The starting design is a 77-residue minibinder that lays its N-terminal loop and first helix against a MarR family DNA-binding transcriptional regulator from Actinomycetes.

Target: MTSPTEAAEDVAWLSDAQLVEWKSLMALLMTLPPAIDAQLKRESGLNTFEYHVLVALSESPERWLPMSDLAVVAQGSLSRLSHAVGRLEQAGWVTRRACPGAGRRVKAHLTEAGMAKLEDAAPGHVREVQRLVVGRLTPEQLAALGEAARVIVDATEPRCTEHL

Starting binder: SPLPRGFFRDARGANWFQVRIALHKAQAIKNPEIRRRAEYLLRNAPADEARRIILELAEKASPEDAEILRTIARFLQ

Computed backbone of the complex, before any changes:
């Protein structure tokens, strides 16, 4: 086991240039998600997580997914997912069904009202994404941001997704 | 008003949520060559091409891997 002093000496500290970009990324991560969430809450009565659950179901075959698959989109938190789906179910936008005899899997289904809700919410959400992000960047900046984001997301994927 | 068809799909004809779910399911494929090929297609190929090739792989795979591959292919419709 290395001593704390030896561990610190082995650190690949960020360069000044790297630190500038890291601080910019942190500022983005701290400010953009709350701004997007605020727009959805204000205009649609949804939070960002609920919106993405509706999107995932809307594009899935026959508009349903097992809760374990939805948990992949939710970064592996089945408890957070269950709470959000419960709220969507109370609103009539999603229903849940247990699959008898198949290991007691629970499926979430998007209702017609849920699809209508998503269709109603999506234009305003897209306008806000344009205002805050896409409309402020050149095509080259947006492509570079997307490429970088995909690399980083791949590195952060939890290896314990099989526990879901 | 209704959204345009394919609104949440990218230029390859794929939805990124569905691709993420499919990639997670692909981790369970036991044959490593089939797993690597499926993952490559999911990340890189147009959705209709990926779907076709994944279904072809399913015809040649073990019963267990074939079931996974067919499930993945449904996400690429």

In the binder's loop, Leu3, Phe7 and Phe8 cover a patch that includes target Val55, Leu118, Ala122 and Val126. The first helix runs past target Asp69, Val72 and Val73, while binder Phe75 reaches from the fourth helix to target Leu65. All structures and binding changes here come from computational assessment of predicted interfaces, not from measurement. Each mutant is compared with the incumbent, the best design so far.

## Mutant 1: R20Y

Problem: Can tyrosine replace Arg20 in the binder's first helix?

Solution: R20Y is predicted to be harmful. Arginine hydrogen-bonds to the backbone of target Val72 and forms a salt bridge with target Glu157. Losing that charge may matter, but the mutant cannot be placed reliably.

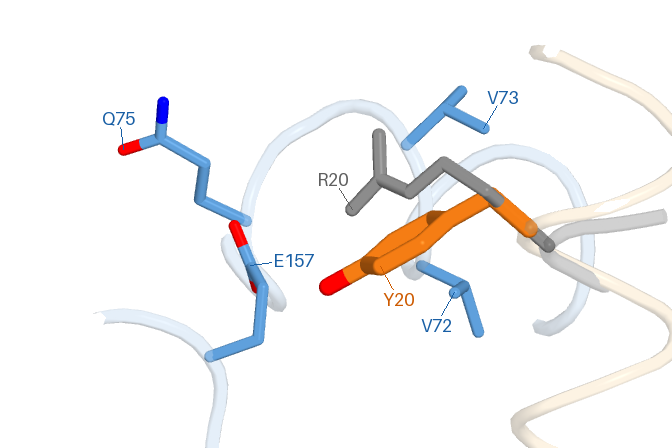
R20Y near target Val72 and Glu157, with the old side chain gray, the new one orange and target residues blue. In every panel, a dashed line is a polar contact in that particular model; the description keeps to bonds found in a majority of the models.

## Mutant 2: F8H

Problem: What does a smaller, more polar ring do at binder loop position 8?

Solution: F8H is predicted to be harmless. Histidine keeps phenylalanine's contact with target Val55 but loses target Glu59 and Leu118. New contacts from binder Leu3 and Asn15 may compensate. With no clear gain, Phe8 stays.

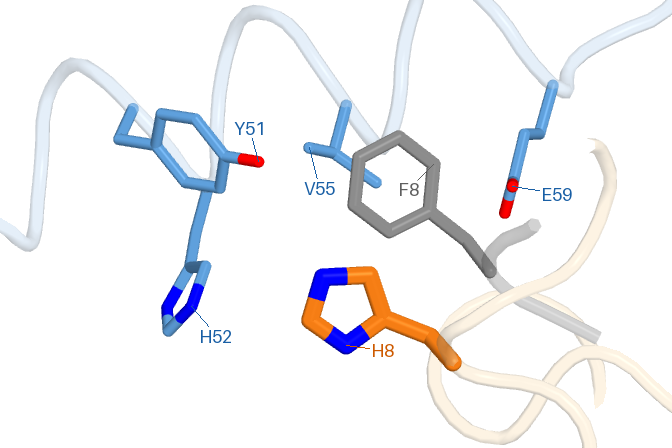
F8H near target Val55 and Glu59, with the old binder laid onto the new pose.

## Mutant 3: H24N

Problem: How does asparagine compare with His24 in the binder's first helix?

Solution: H24N leaves the modelled interface about as good as before. Both polar side chains rest against target Val72, suggesting that the ring is dispensable. The incumbent keeps histidine.

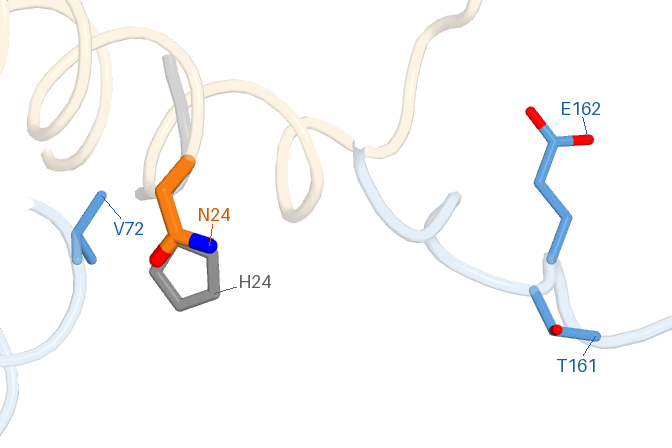
H24N beside target Val72, Thr161 and Glu162.

## Mutant 4: F17E

Problem: What happens when Phe17, in the same binder helix, becomes an acid?

Solution: With F17E, the modelled interface improves. Phenylalanine touches target His52, Val55, Ala56 and Val73, whereas glutamate touches only the last. Binder Gln18 also shifts its hydrogen bond from the backbone of target Glu59 to target Ser60. Perhaps removing the ring lets the helix settle better. F17E is carried forward.

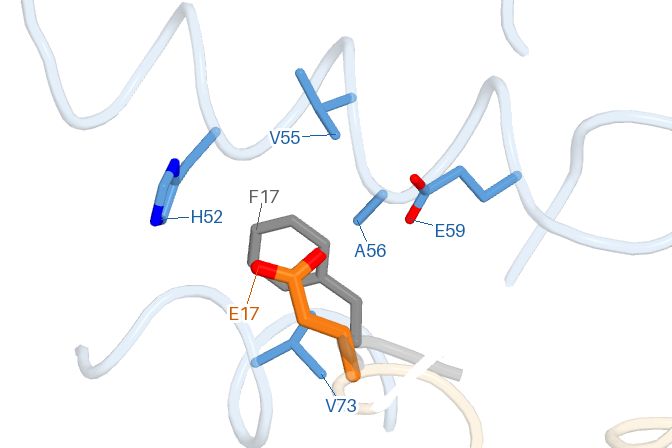
F17E among target His52, Val55, Ala56 and Val73.

## Mutant 5: I29H

Problem: What does histidine do in place of the binder's loop residue Ile29?

Solution: I29H is expected to give a much weaker binder. Isoleucine has no consistent target contact and the mutant's placement is uncertain, so contacts do not explain the result.

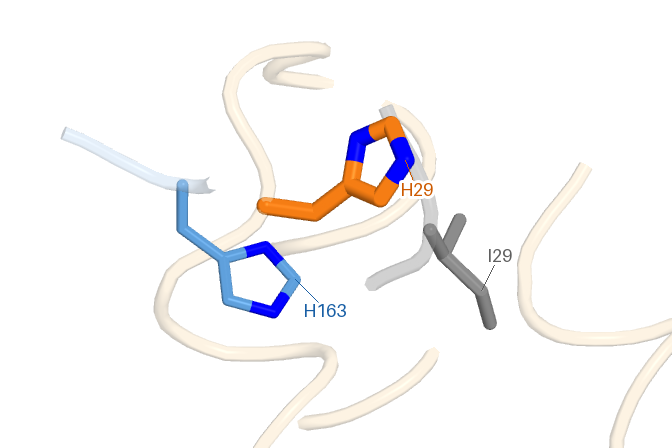
I29H near target His163, with the mutant laid onto the earlier design's pose.

## Mutant 6: F7R

Problem: How does the binder's loop respond to arginine at position 7?

Solution: The modelled interface deteriorates with F7R. Phenylalanine lies against target Val126, but arginine finds no lasting partner, and binder Phe8 loses target Val55. A charge probably suits this nonpolar patch poorly.

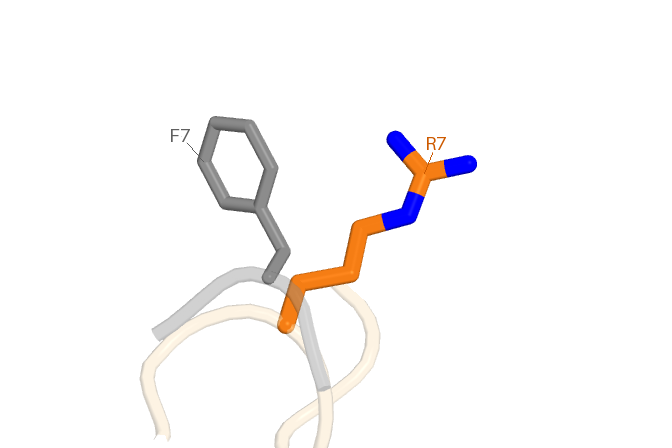
F7R, with the old binder laid onto the new pose and no target residue near enough to draw.

## Mutant 7: I21H

Problem: Does histidine suit position 21 in the binder's first helix?

Solution: I21H is predicted to be very harmful. Isoleucine nestles among target Leu65, Asp69 and Val73. A polar ring may fit this largely greasy site badly, though the mutant has no dependable pose to confirm it.

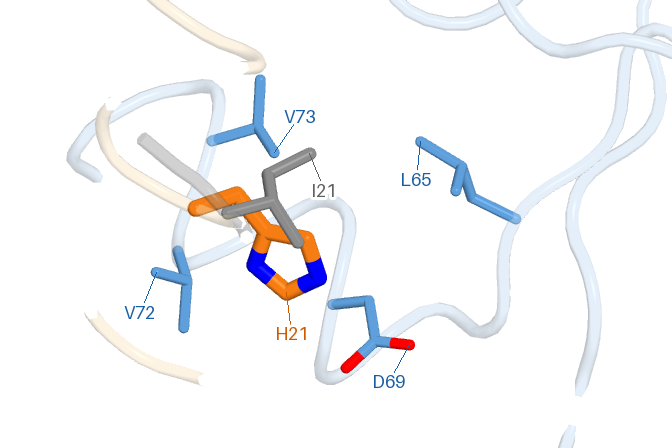
I21H among target Leu65, Asp69, Val72 and Val73.

## Mutant 8: R20P

Problem: What follows from putting proline at binder position 20?

Solution: R20P yields a weaker predicted binder. Proline only grazes target Val72, giving up arginine's hydrogen bond there and its salt bridge to target Glu157. As with tyrosine, the missing charge is a likely cost, and proline may also strain the helix.

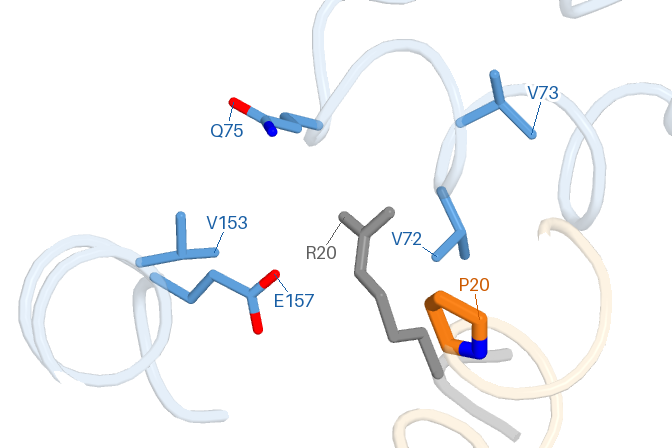
R20P near target Val72, Val73 and Glu157.

## Mutant 9: Q18M

Problem: What if Gln18 in the binder's first helix becomes methionine?

Solution: Q18M is predicted to be helpful. Methionine gives up the hydrogen bond to target Ser60 but still touches that residue and target Glu59, and adds target Ala56. Binder Leu3 and Phe7 also reach target Ala122. The extra nonpolar contact apparently outweighs the lost bond, and this mutant becomes the incumbent.

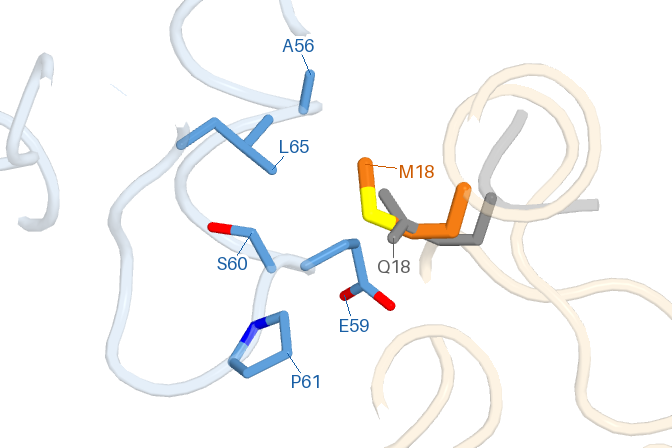
Q18M beside target Ala56, Glu59 and Ser60.

## Mutant 10: H24L

Problem: How does leucine fare in place of binder His24?

Solution: With H24L, the modelled interface deteriorates sharply. Leucine still meets target Val72, but contacts shift elsewhere: binder Met18 loses target Glu59, and binder Arg74 gains target Pro61 and Trp64. Since asparagine is tolerated, polarity may matter here, although the local contact does not show why.

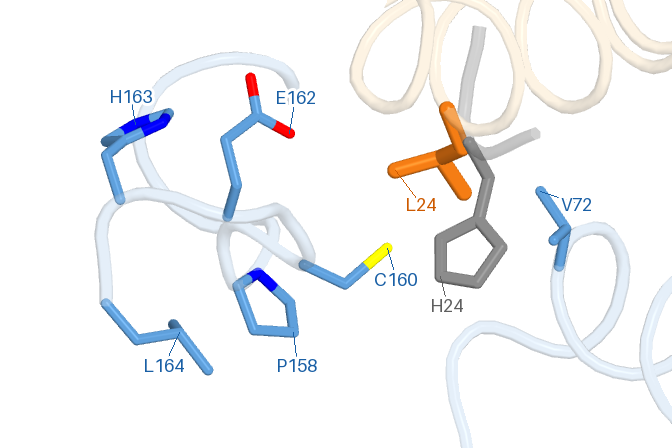
H24L near target Val72, Pro158 and Cys160.

## Mutant 11: E17K

Problem: Does reversing the charge at binder position 17 matter?

Solution: E17K is predicted to be harmless. Lysine keeps the contact with target Val73, adds target Ala56 and hydrogen-bonds to target His52, all for no clear benefit. The sign of the charge seems unimportant, and glutamate stays.

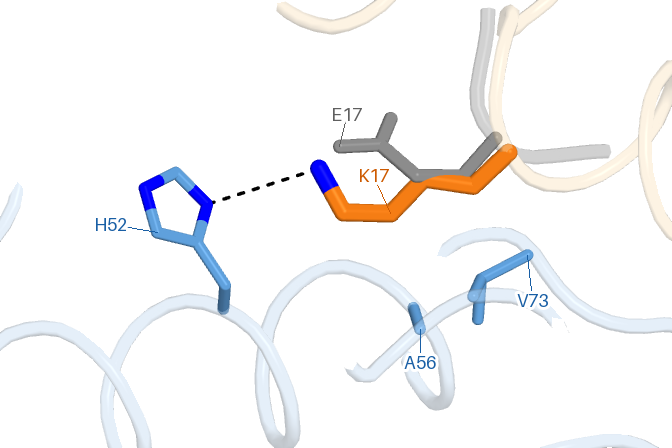
E17K beside target His52, Ala56 and Val73.

## Mutant 12: R9G

Problem: What happens when the binder's loop has glycine instead of Arg9?

Solution: The R9G mutant is expected to be a far weaker binder. Arginine's salt bridge to target Glu59 dwindles to a glancing touch, and binder Met18 loses that same partner. The charge pair probably anchors the loop, which glycine may also loosen.

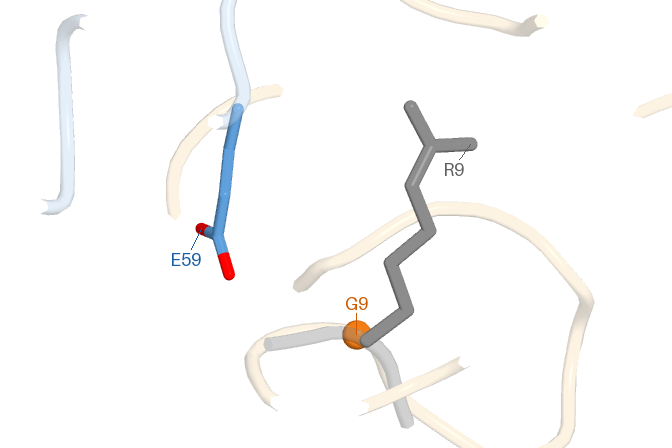
R9G opposite target Glu59.

## Mutant 13: F75Y

Problem: What does adding a hydroxyl to Phe75 do in the binder's fourth helix?

Solution: F75Y improves the modelled interface. The ring stays on target Leu65 and leaves target Pro61, while gaining contact and a hydrogen bond with target Asp69. Tyrosine plausibly suits this border between nonpolar and acidic surface. The substitution joins the incumbent.

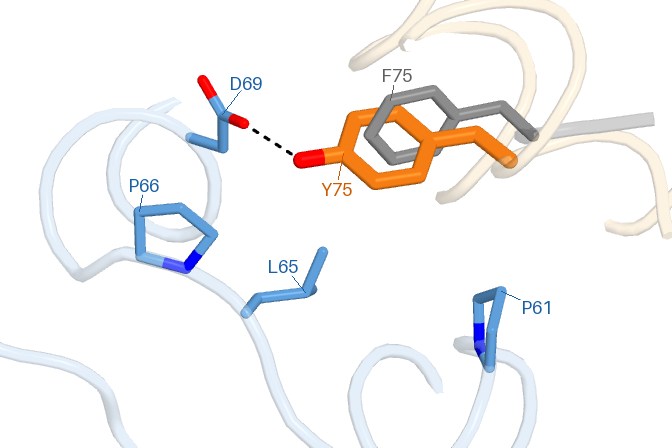
F75Y near target Pro61, Leu65 and Asp69.

## Mutant 14: L3I

Problem: How does isoleucine compare with its isomer at binder loop position 3?

Solution: L3I is predicted to be harmful. The side chain keeps target Glu119 and Ala122 but trades target Pro123 for Leu118, while binder Phe7 and Phe8 both lose target Ala122. Branching nearer the backbone may displace these neighbours.

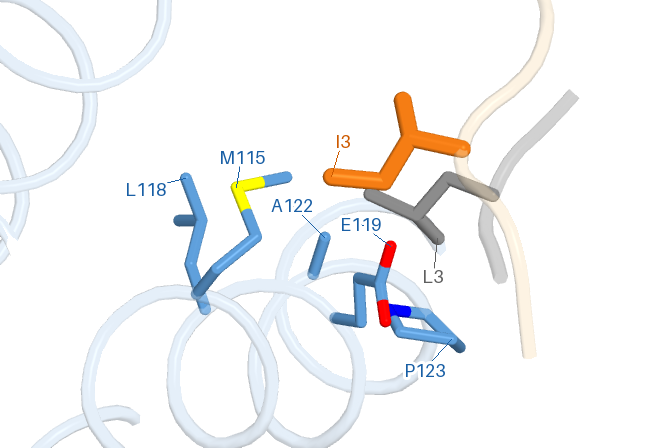
L3I beside target Leu118, Glu119, Ala122 and Pro123.

## Mutant 15: F8W

Problem: What does a larger ring do at binder position 8?

Solution: F8W makes the modelled interface much worse. Tryptophan retains target Val55, Glu59 and Leu118 and reaches target Tyr51, but both it and binder Phe7 lose target Ala122. Given that the smaller histidine is tolerated in the starting design, excess bulk is a plausible cause.

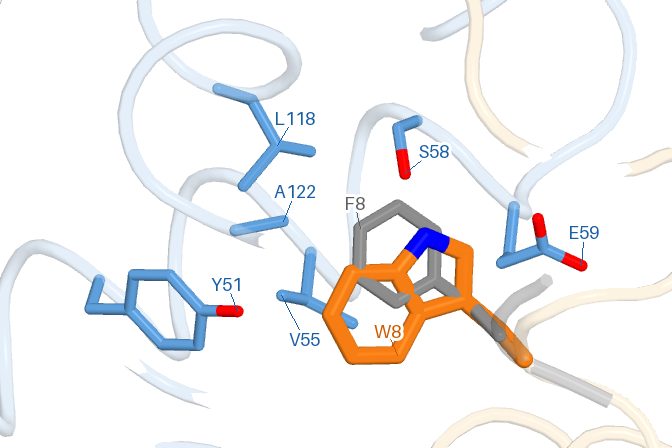
F8W among target Tyr51, Val55, Leu118 and Ala122.

## Mutant 16: K25H

Problem: Can histidine take over from Lys25 in the binder's first helix?

Solution: Weaker binding is expected from K25H. Lysine's salt bridge with target Asp69 becomes a hydrogen bond, and binder Leu3 and Phe8 lose target Ala122. Shorter and mostly neutral, histidine is probably a poorer partner for the acid.

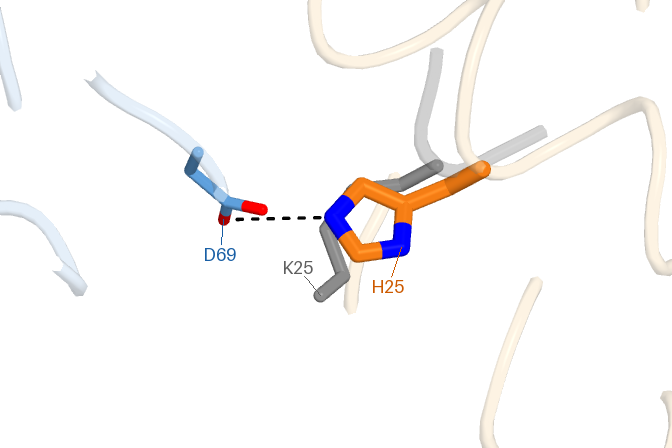
K25H opposite target Asp69.

## Mutant 17: E17Y

Problem: How does tyrosine fare in place of binder Glu17?

Solution: E17Y is predicted to be very harmful. Tyrosine keeps the hydrogen bond that glutamate now makes to target His52 and adds contacts with target Val55, Ala56 and Val73. However, binder Arg20 loses its hold on target Val72. As with phenylalanine, a ring here may gain local contact at the expense of how the helix sits.

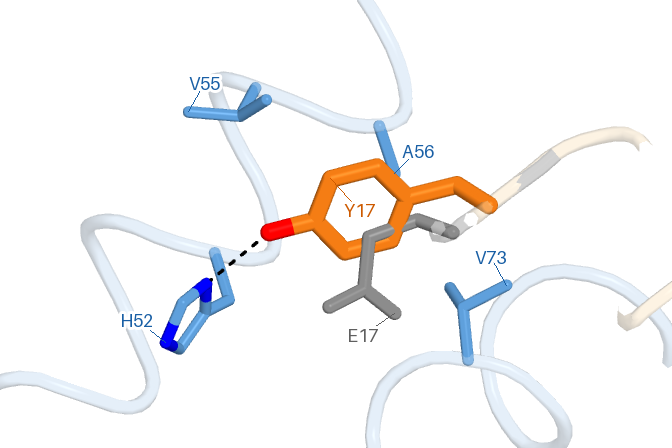
E17Y among target His52, Val55, Ala56 and Val73.

## What the target wants

The best design in this series carries F17E, Q18M and F75Y. Its interface is confidently modelled, and it is expected to be a much stronger binder than the start.

Final binder: SPLPRGFFRDARGANWEMVRIALHKAQAIKNPEIRRRAEYLLRNAPADEARRIILELAEKASPEDAEILRTIARYLQ

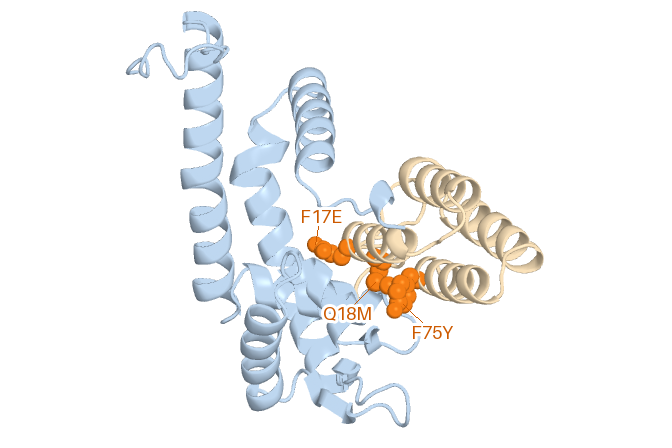
The final complex, with the target pale blue, the binder pale orange and the side chains changed by F17E, Q18M and F75Y as orange spheres.

In the binder's loop, the predictions favor Leu3, Phe7 and a modest ring at position 8 to cover the patch around target Ala122. They also favor three positive side chains: binder Arg9, Arg20 and Lys25, paired respectively with target Glu59, Glu157 and Asp69.

Along the binder's first helix, the preferred pattern is a flexible side chain of either charge at 17, nonpolar Met18 and Ile21, and a polar residue at 24. Binder Tyr75 adds a ring for target Leu65 and a hydroxyl for target Asp69.

The predictions argue against removing the salt bridges and, on the binder, against isoleucine at 3, arginine at 7, tryptophan at 8, aromatic rings at 17, leucine at 24 and histidine at 21 or 29. As position 17 shows, touching more of the target does not by itself make a better modelled interface.